# Tuning a nanobody against a GST N-terminal domain-containing protein

The target is a GST N-terminal domain-containing protein from Atopobiaceae.

Target sequence: MATANLELFFKPSCPYCHKVLSFMDANNIKLPLHDIEADEASRERLINEGGKRQVPCLFIDGTALYESNDIIEYLKKTFGASSTGEGEKDSSTSTGGSCTIGGGCSF

Starting nanobody, numbered sequentially along the chain: EVQLVESGGGLVQAGGSLRLSCVASGISIRTALIAWYRQPPGNERDWVATIGSSLIFYADSVKGRFTVSRDNAKNTLYLQMNSLEPEDTATYYCWDVMNEIWGQGTLVTVSS

All structures and binding effects here are model predictions, so experiments could tell a different story.

## 1. Positions 33 and 57

Problem: The starting nanobody is the first baseline. What happens with Leu33→His in CDR1 and Phe57→Ile in CDR2?

Solution: Predicted affinity is lower, so neither mutation stays. Leu33 rests against the target's Lys19, whereas His33 meets its Ser22 and Ala26 and hydrogen-bonds to Asp25. The smaller Ile57 keeps the target's His18 but misses Leu21. The nanobody also shifts, pulling its CDR3 off the target's Pro15, Tyr16 and Phe107. The new polar contacts apparently cannot repay that lost packing.

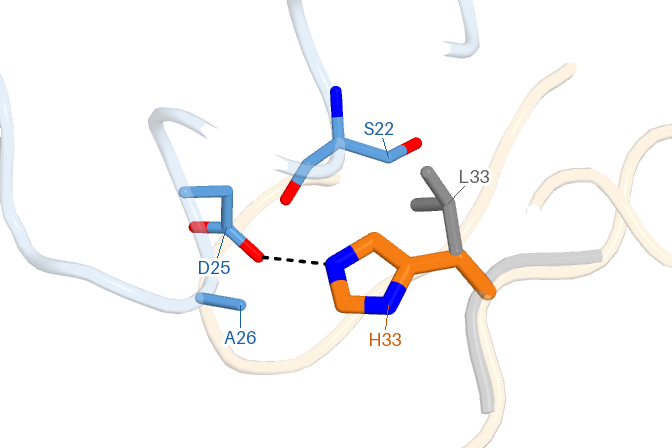
Leu33→His near the target's Ser22, Asp25 and Ala26, with the old side chain in gray, the new one in orange and target residues in blue. The close-ups each come from a single predicted structure, whose polar contacts are dashed; the discussion ignores those that don't recur across predictions.

## 2. Positions 52 and 55

Problem: How does CDR2 respond to Gly52→Thr and Leu55→Met?

Solution: This variant is predicted to bind better and becomes the baseline. Gly52 only grazes the target's Glu86, but Thr52 has a side chain that both packs against and hydrogen-bonds to the target's Ser22. The flexible Met55 keeps leucine's contact with the target's Asp25 and reaches Ser22 too. The nanobody's Ser54 moves its hydrogen bond from Asp25 to Ser22, while its Ala35 and Tyr37 meet the target's Pro15. The pair probably fits this helix more closely, though the credit cannot be divided.

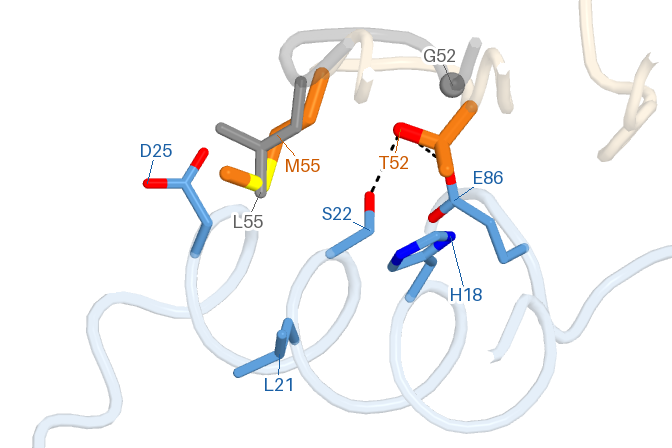
Gly52→Thr and Leu55→Met beside the target's Ser22 and Asp25.

## 3. Positions 52, 55 and 98

Problem: What if Thr52→Gly and Met55→Leu restore the original CDR2, while CDR3 takes Met98→Asp?

Solution: Predicted affinity is about the same, and the baseline stands. Positions 52 and 55 let go of the target's Ser22. Meanwhile, Asp98 replaces methionine's packing on the target's Lys19 with a salt bridge and adds a backbone hydrogen bond with its Lys89. A gain in CDR3 may be cancelling a loss in CDR2.

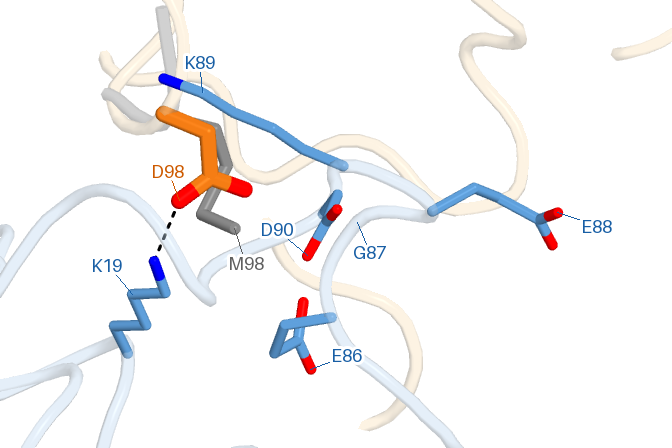
Met98→Asp with the target's Lys19 and Lys89.

## 4. Position 98

Problem: What does Met98→Asp do alone, with Thr52 and Met55 still in place?

Solution: Predicted affinity is higher, and Asp98 joins the baseline. Methionine can only lie against the target's Lys19, while aspartate pairs a negative charge with the lysine's positive tip. No other contact changes, which makes this salt bridge the likely source of the gain.

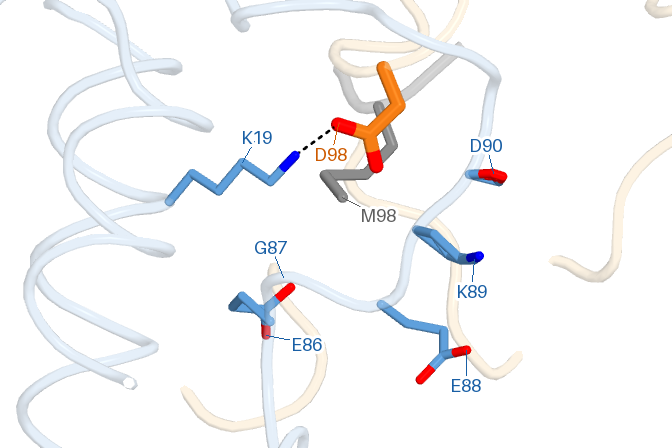
Met98→Asp next to the target's Lys19.

## 5. Positions 35, 52 and 57

Problem: How does the nanobody fare with Ala35→Phe in CDR1, plus Thr52→Ser and Phe57→Met in CDR2?

Solution: It is predicted to bind far worse, and all three are dropped. Phe35 adds the target's His18 to alanine's contact with Pro15. Ser52 keeps the hydrogen bond to the target's Ser22 but, lacking threonine's methyl group, no longer packs there. Met57 holds the target's His18 and loses Leu21, and the nanobody's Leu33 and Ser53 release the target's Glu86. Crowding at 35 or looser CDR2 packing could each be responsible.

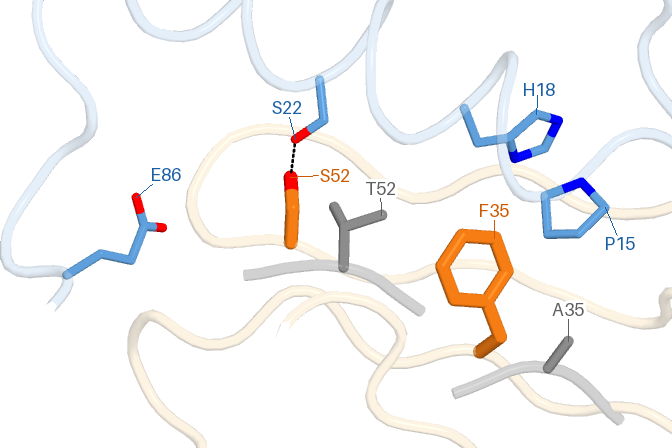
Ala35→Phe and Thr52→Ser with the target's Pro15, His18 and Ser22.

## 6. Position 54

Problem: What is the effect of Ser54→Gly in CDR2?

Solution: Predicted binding is essentially unchanged, so the baseline keeps Ser54. Glycine gives up serine's hydrogen bond to the target's Ser22 and only brushes that residue. The bond seems to be worth little, perhaps because the nanobody's Thr52 already offers Ser22 a partner.

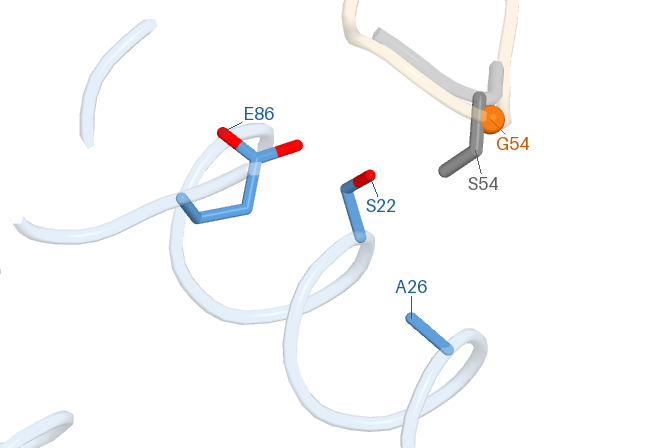
Ser54→Gly near the target's Ser22 and Ala26.

## 7. Positions 28, 33 and 34

Problem: Where do three CDR1 mutations, Ser28→Thr, Leu33→Asn and Ile34→Met, take the design?

Solution: The variant is predicted to bind better, and all three enter the baseline. Thr28 just skims the target's Glu88, and position 34 has no lasting contact before or after. Asn33 keeps leucine's packing on the target's Lys19 but leaves Glu86, as does the nanobody's Ser53. Elsewhere, the nanobody's Trp47 and Thr50 gain the target's Pro15, and its Val97 gains Lys19. The benefit may be indirect, through closer seating on the helix, and no single mutation can claim it.

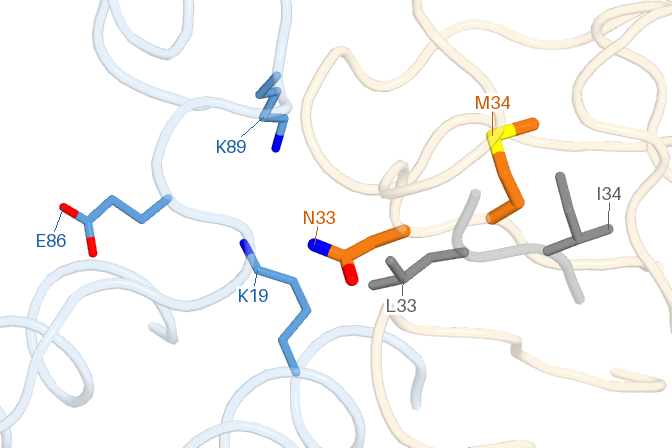
Leu33→Asn and Ile34→Met with the target's Lys19, Glu86 and Lys89.

## 8. Positions 55 and 98

Problem: What follows from Met55→Ile in CDR2 together with Asp98→Met in CDR3?

Solution: Predicted affinity is much lower, and the baseline holds. Ile55 keeps the target's Asp25 but loses Ser22, and Met98 reduces the salt bridge with the target's Lys19 to simple packing. The pose shifts, separating the nanobody's Asn33, Trp47 and Glu100 from the target's Lys19, Pro15 and Tyr16, respectively. Losing the charge probably matters, given variant 4, but isoleucine may contribute.

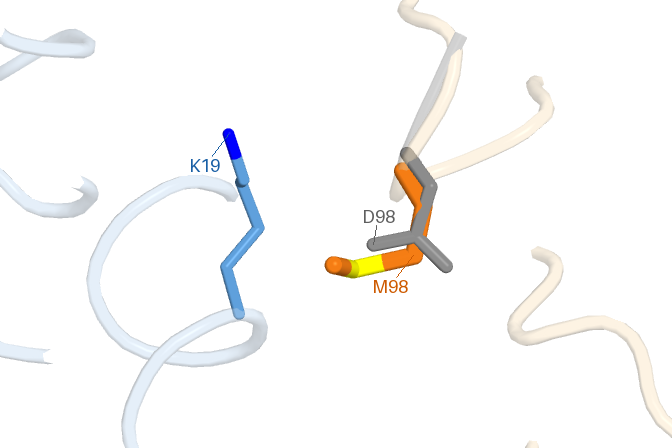
Asp98→Met beside the target's Lys19, with the old nanobody laid onto the new pose.

## 9. Position 50

Problem: How does Thr50→Leu in CDR2 affect binding?

Solution: The nanobody is predicted to bind far worse, so Thr50 stays. Threonine nestles against the target's Pro15 and His18 and hydrogen-bonds to the histidine. Leucine is larger and has no hydroxyl, either of which could spoil that fit. No reliable pose emerges for the variant, so its contacts are unknown.

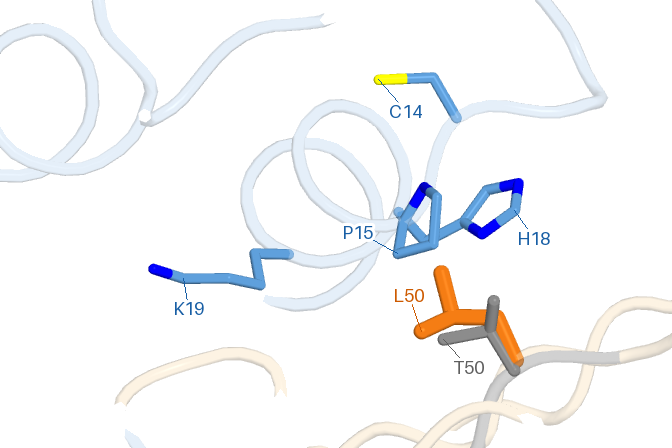
Thr50→Leu laid onto the baseline's pose, near the target's Pro15 and His18.

## 10. Positions 97 and 98

Problem: What do Val97→Pro and Asp98→Glu do in CDR3?

Solution: Predicted affinity is far lower, and both are discarded. Val97 touches the target's Pro15, Tyr16 and Lys19, but Pro97 retains only Tyr16. Glu98 still forms the salt bridge with Lys19. The nanobody's Asn33 and Trp47 lose packing, and its Glu100 swaps a hydrogen bond to the target's Tyr16 for contact with Phe107. Proline's rigid backbone or glutamate's extra length may displace the loop, and the salt bridge does not rescue it.

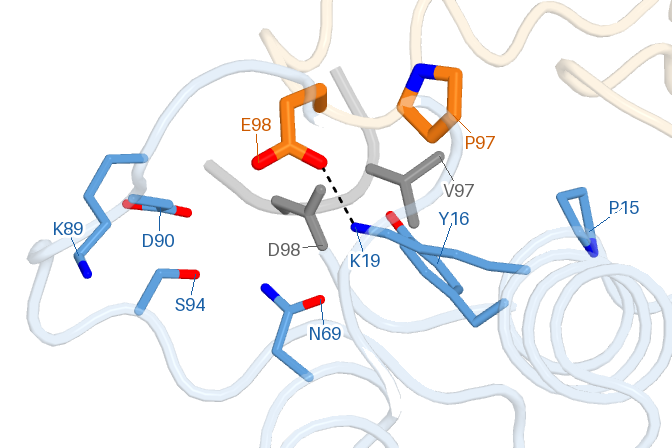
Val97→Pro and Asp98→Glu with the target's Pro15, Tyr16 and Lys19.

## 11. Positions 28, 30 and 50

Problem: What comes of Thr28→Lys and Arg30→Lys in CDR1, combined with Thr50→Tyr in CDR2?

Solution: This combination is predicted to bind much worse and is set aside. It has no trustworthy pose from which to read contacts. In the baseline, Thr28 and Arg30 have little or no contact with the target, while Thr50 sits against the target's Pro15 and His18. The bulky tyrosine is therefore the main suspect, although the lysines cannot be cleared.

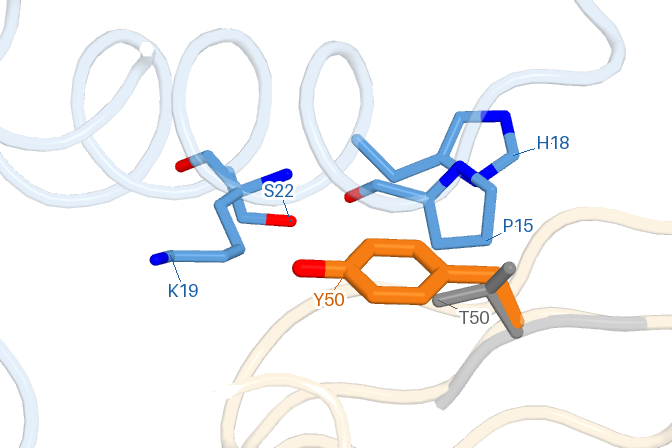
Thr50→Tyr laid onto the baseline's pose, near the target's Pro15, His18 and Lys19.

## 12. Position 98

Problem: How does an aromatic side chain, Asp98→Tyr, compare in CDR3?

Solution: Predicted affinity is much lower, so Asp98 remains. Tyr98 packs against the target's Lys19 and Glu86 but cannot form a salt bridge. The nanobody's Asn33 also loses Lys19, and its Trp47 and Thr50 lose the target's Pro15. Extra surface seems a poor substitute for a compact, charged partner.

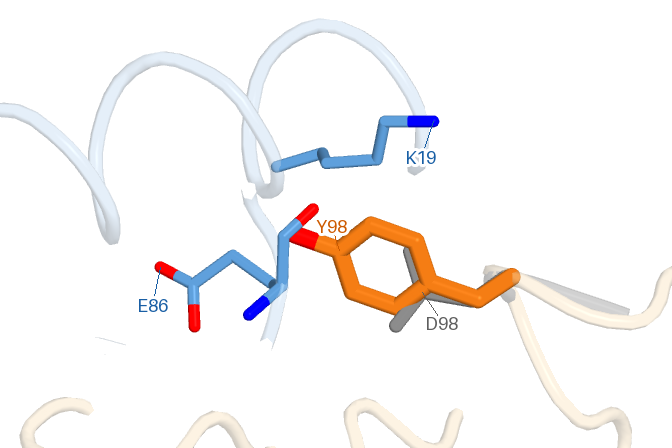
Asp98→Tyr with the target's Lys19 and Glu86, the old nanobody laid onto the new pose.

## 13. Position 50

Problem: What about a polar ring in CDR2, with Thr50→His?

Solution: The variant is predicted to bind far worse, and Thr50 is kept. Once more there is no dependable pose. Histidine can form hydrogen bonds, so polarity alone appears insufficient. Leucine, tyrosine and histidine are all larger than threonine, which suggests that space beside the target's Pro15 and His18 is tight.

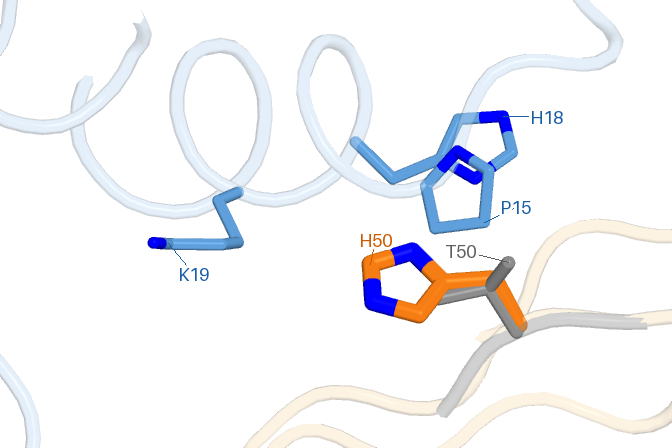
Thr50→His laid onto the baseline's pose, beside the target's Pro15 and His18.

## 14. Positions 28, 31 and 54

Problem: What is the result of Thr28→Pro and Thr31→Phe in CDR1, with Ser54→Arg in CDR2?

Solution: Predicted affinity is lower, leaving the baseline as it is. Both threonines lightly touch the target's Glu88, and neither replacement makes a lasting contact. Arg54 goes well beyond serine's faint contacts, packing on the target's Asp25 and Ala26 and forming a salt bridge with Asp25. The contacts do not explain the decline, though a change in CDR1's shape might.

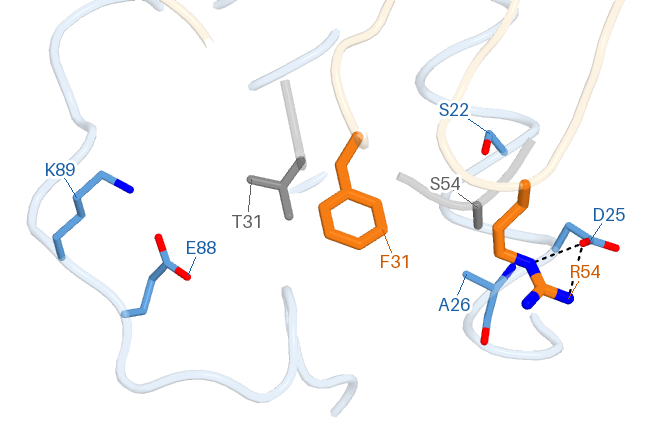
Thr31→Phe and Ser54→Arg with the target's Asp25, Ala26 and Glu88.

## 15. Positions 30, 31 and 98

Problem: How do Arg30→Tyr and Thr31→Glu in CDR1 work out alongside Asp98→Gln in CDR3?

Solution: Together they are predicted to bind much worse, and none is retained. Position 30 still has no stable contact, and position 31 trades a slight touch on the target's Glu88 for one on Glu86. Neutral Gln98 offers the target's Lys19 a hydrogen bond in place of the salt bridge, and the nanobody's Val97 loses that lysine. The missing charge is a plausible cause, though Glu31 near an acidic stretch of the target may also hurt.

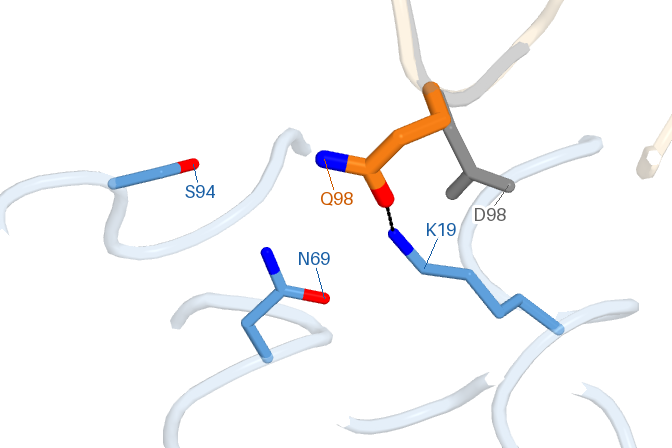
Asp98→Gln near the target's Lys19, with the old nanobody laid onto the new pose.

## 16. Positions 33, 54 and 57

Problem: What happens when Asn33→Thr in CDR1 accompanies Ser54→Arg and Phe57→Leu in CDR2?

Solution: Predicted affinity is far lower, and the baseline carries on. Thr33 packs on the target's Lys19 as asparagine does. Arg54 lies across the target's Ser22, Asp25 and Ala26, again forming a salt bridge with Asp25. Leu57 keeps the target's His18 but loses Leu21, although the nanobody's Met55 picks that residue up. Every replacement of Phe57 loses Leu21, hinting that the ring's reach matters, but none is tested alone.

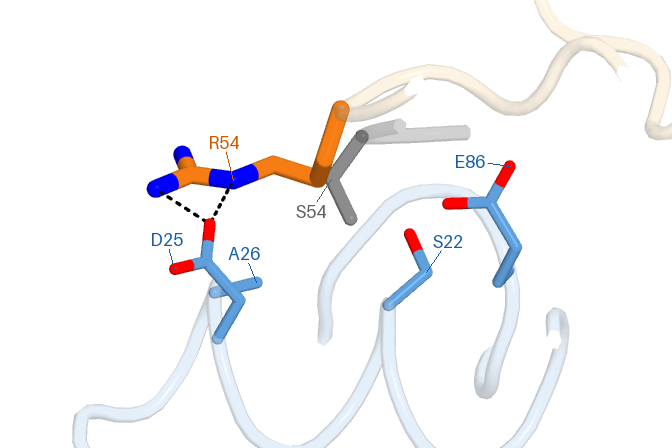
Ser54→Arg with the target's Ser22, Asp25 and Ala26.

## 17. Position 97

Problem: What does one extra carbon, Val97→Ile, do in CDR3?

Solution: The nanobody is predicted to bind worse, so Val97 stays. Isoleucine touches the same target residues as valine: Pro15, Tyr16 and Lys19. However, the nanobody's Thr50 loses its packing on Pro15, suggesting that the added bulk nudges the surfaces apart.

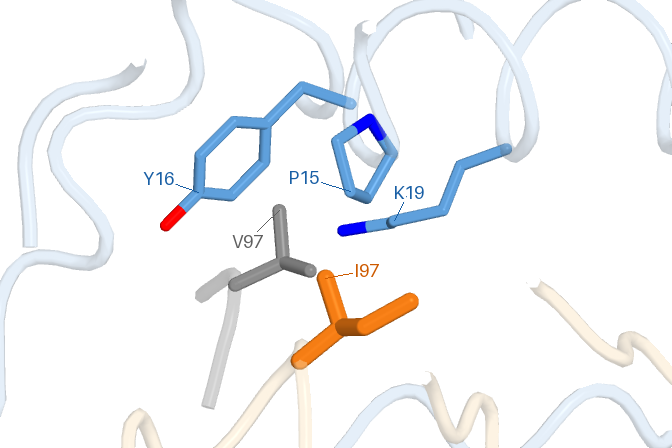
Val97→Ile against the target's Pro15, Tyr16 and Lys19.

## What this target wants from a binder

The best design is variant 7, which carries Ser28→Thr, Leu33→Asn, Ile34→Met, Gly52→Thr, Leu55→Met and Met98→Asp. It is predicted to bind far better than the starting nanobody, and its interface is modelled with confidence.

Final sequence: EVQLVESGGGLVQAGGSLRLSCVASGITIRTANMAWYRQPPGNERDWVATITSSMIFYADSVKGRFTVSRDNAKNTLYLQMNSLEPEDTATYYCWDVDNEIWGQGTLVTVSS

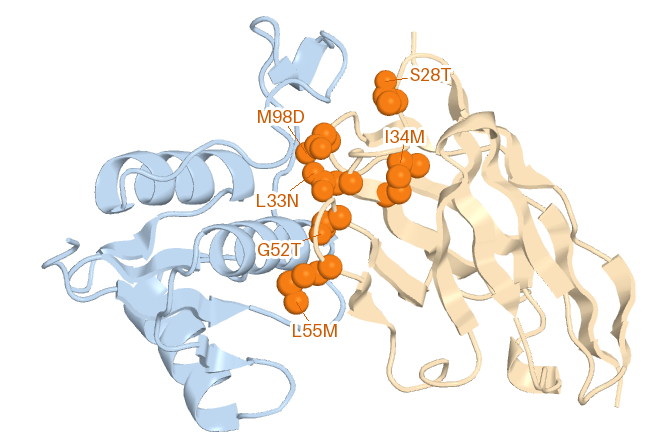
The final complex, with the target in pale blue, the nanobody in pale orange and side chains that differ from the start as orange spheres.

The predictions favor a close fit along the target's helix from Pro15 to Asp25. The clearest preferences are at three nanobody positions: a small threonine at 50 to hydrogen-bond with the target's His18, a compact valine at 97 against Pro15, Tyr16 and Lys19, and a negatively charged aspartate at 98 to pair with Lys19.

With support only from combined mutations, they also favor Thr52 and Met55 around the target's Ser22, Phe57 across His18 and Leu21, and Asn33 against Lys19. The nanobody's aromatic Tyr37, Trp47 and Trp95 surround the target's Pro15, and its Glu100 hydrogen-bonds to Tyr16, though none of these four is varied.

The predictions argue against larger side chains at nanobody positions 50 and 97 and against neutral ones at 98. Extra polar contacts are no guarantee of a gain: Ser54's hydrogen bond appears dispensable, and both variants with a salt bridge from Arg54 to the target's Asp25 have lower predicted affinity.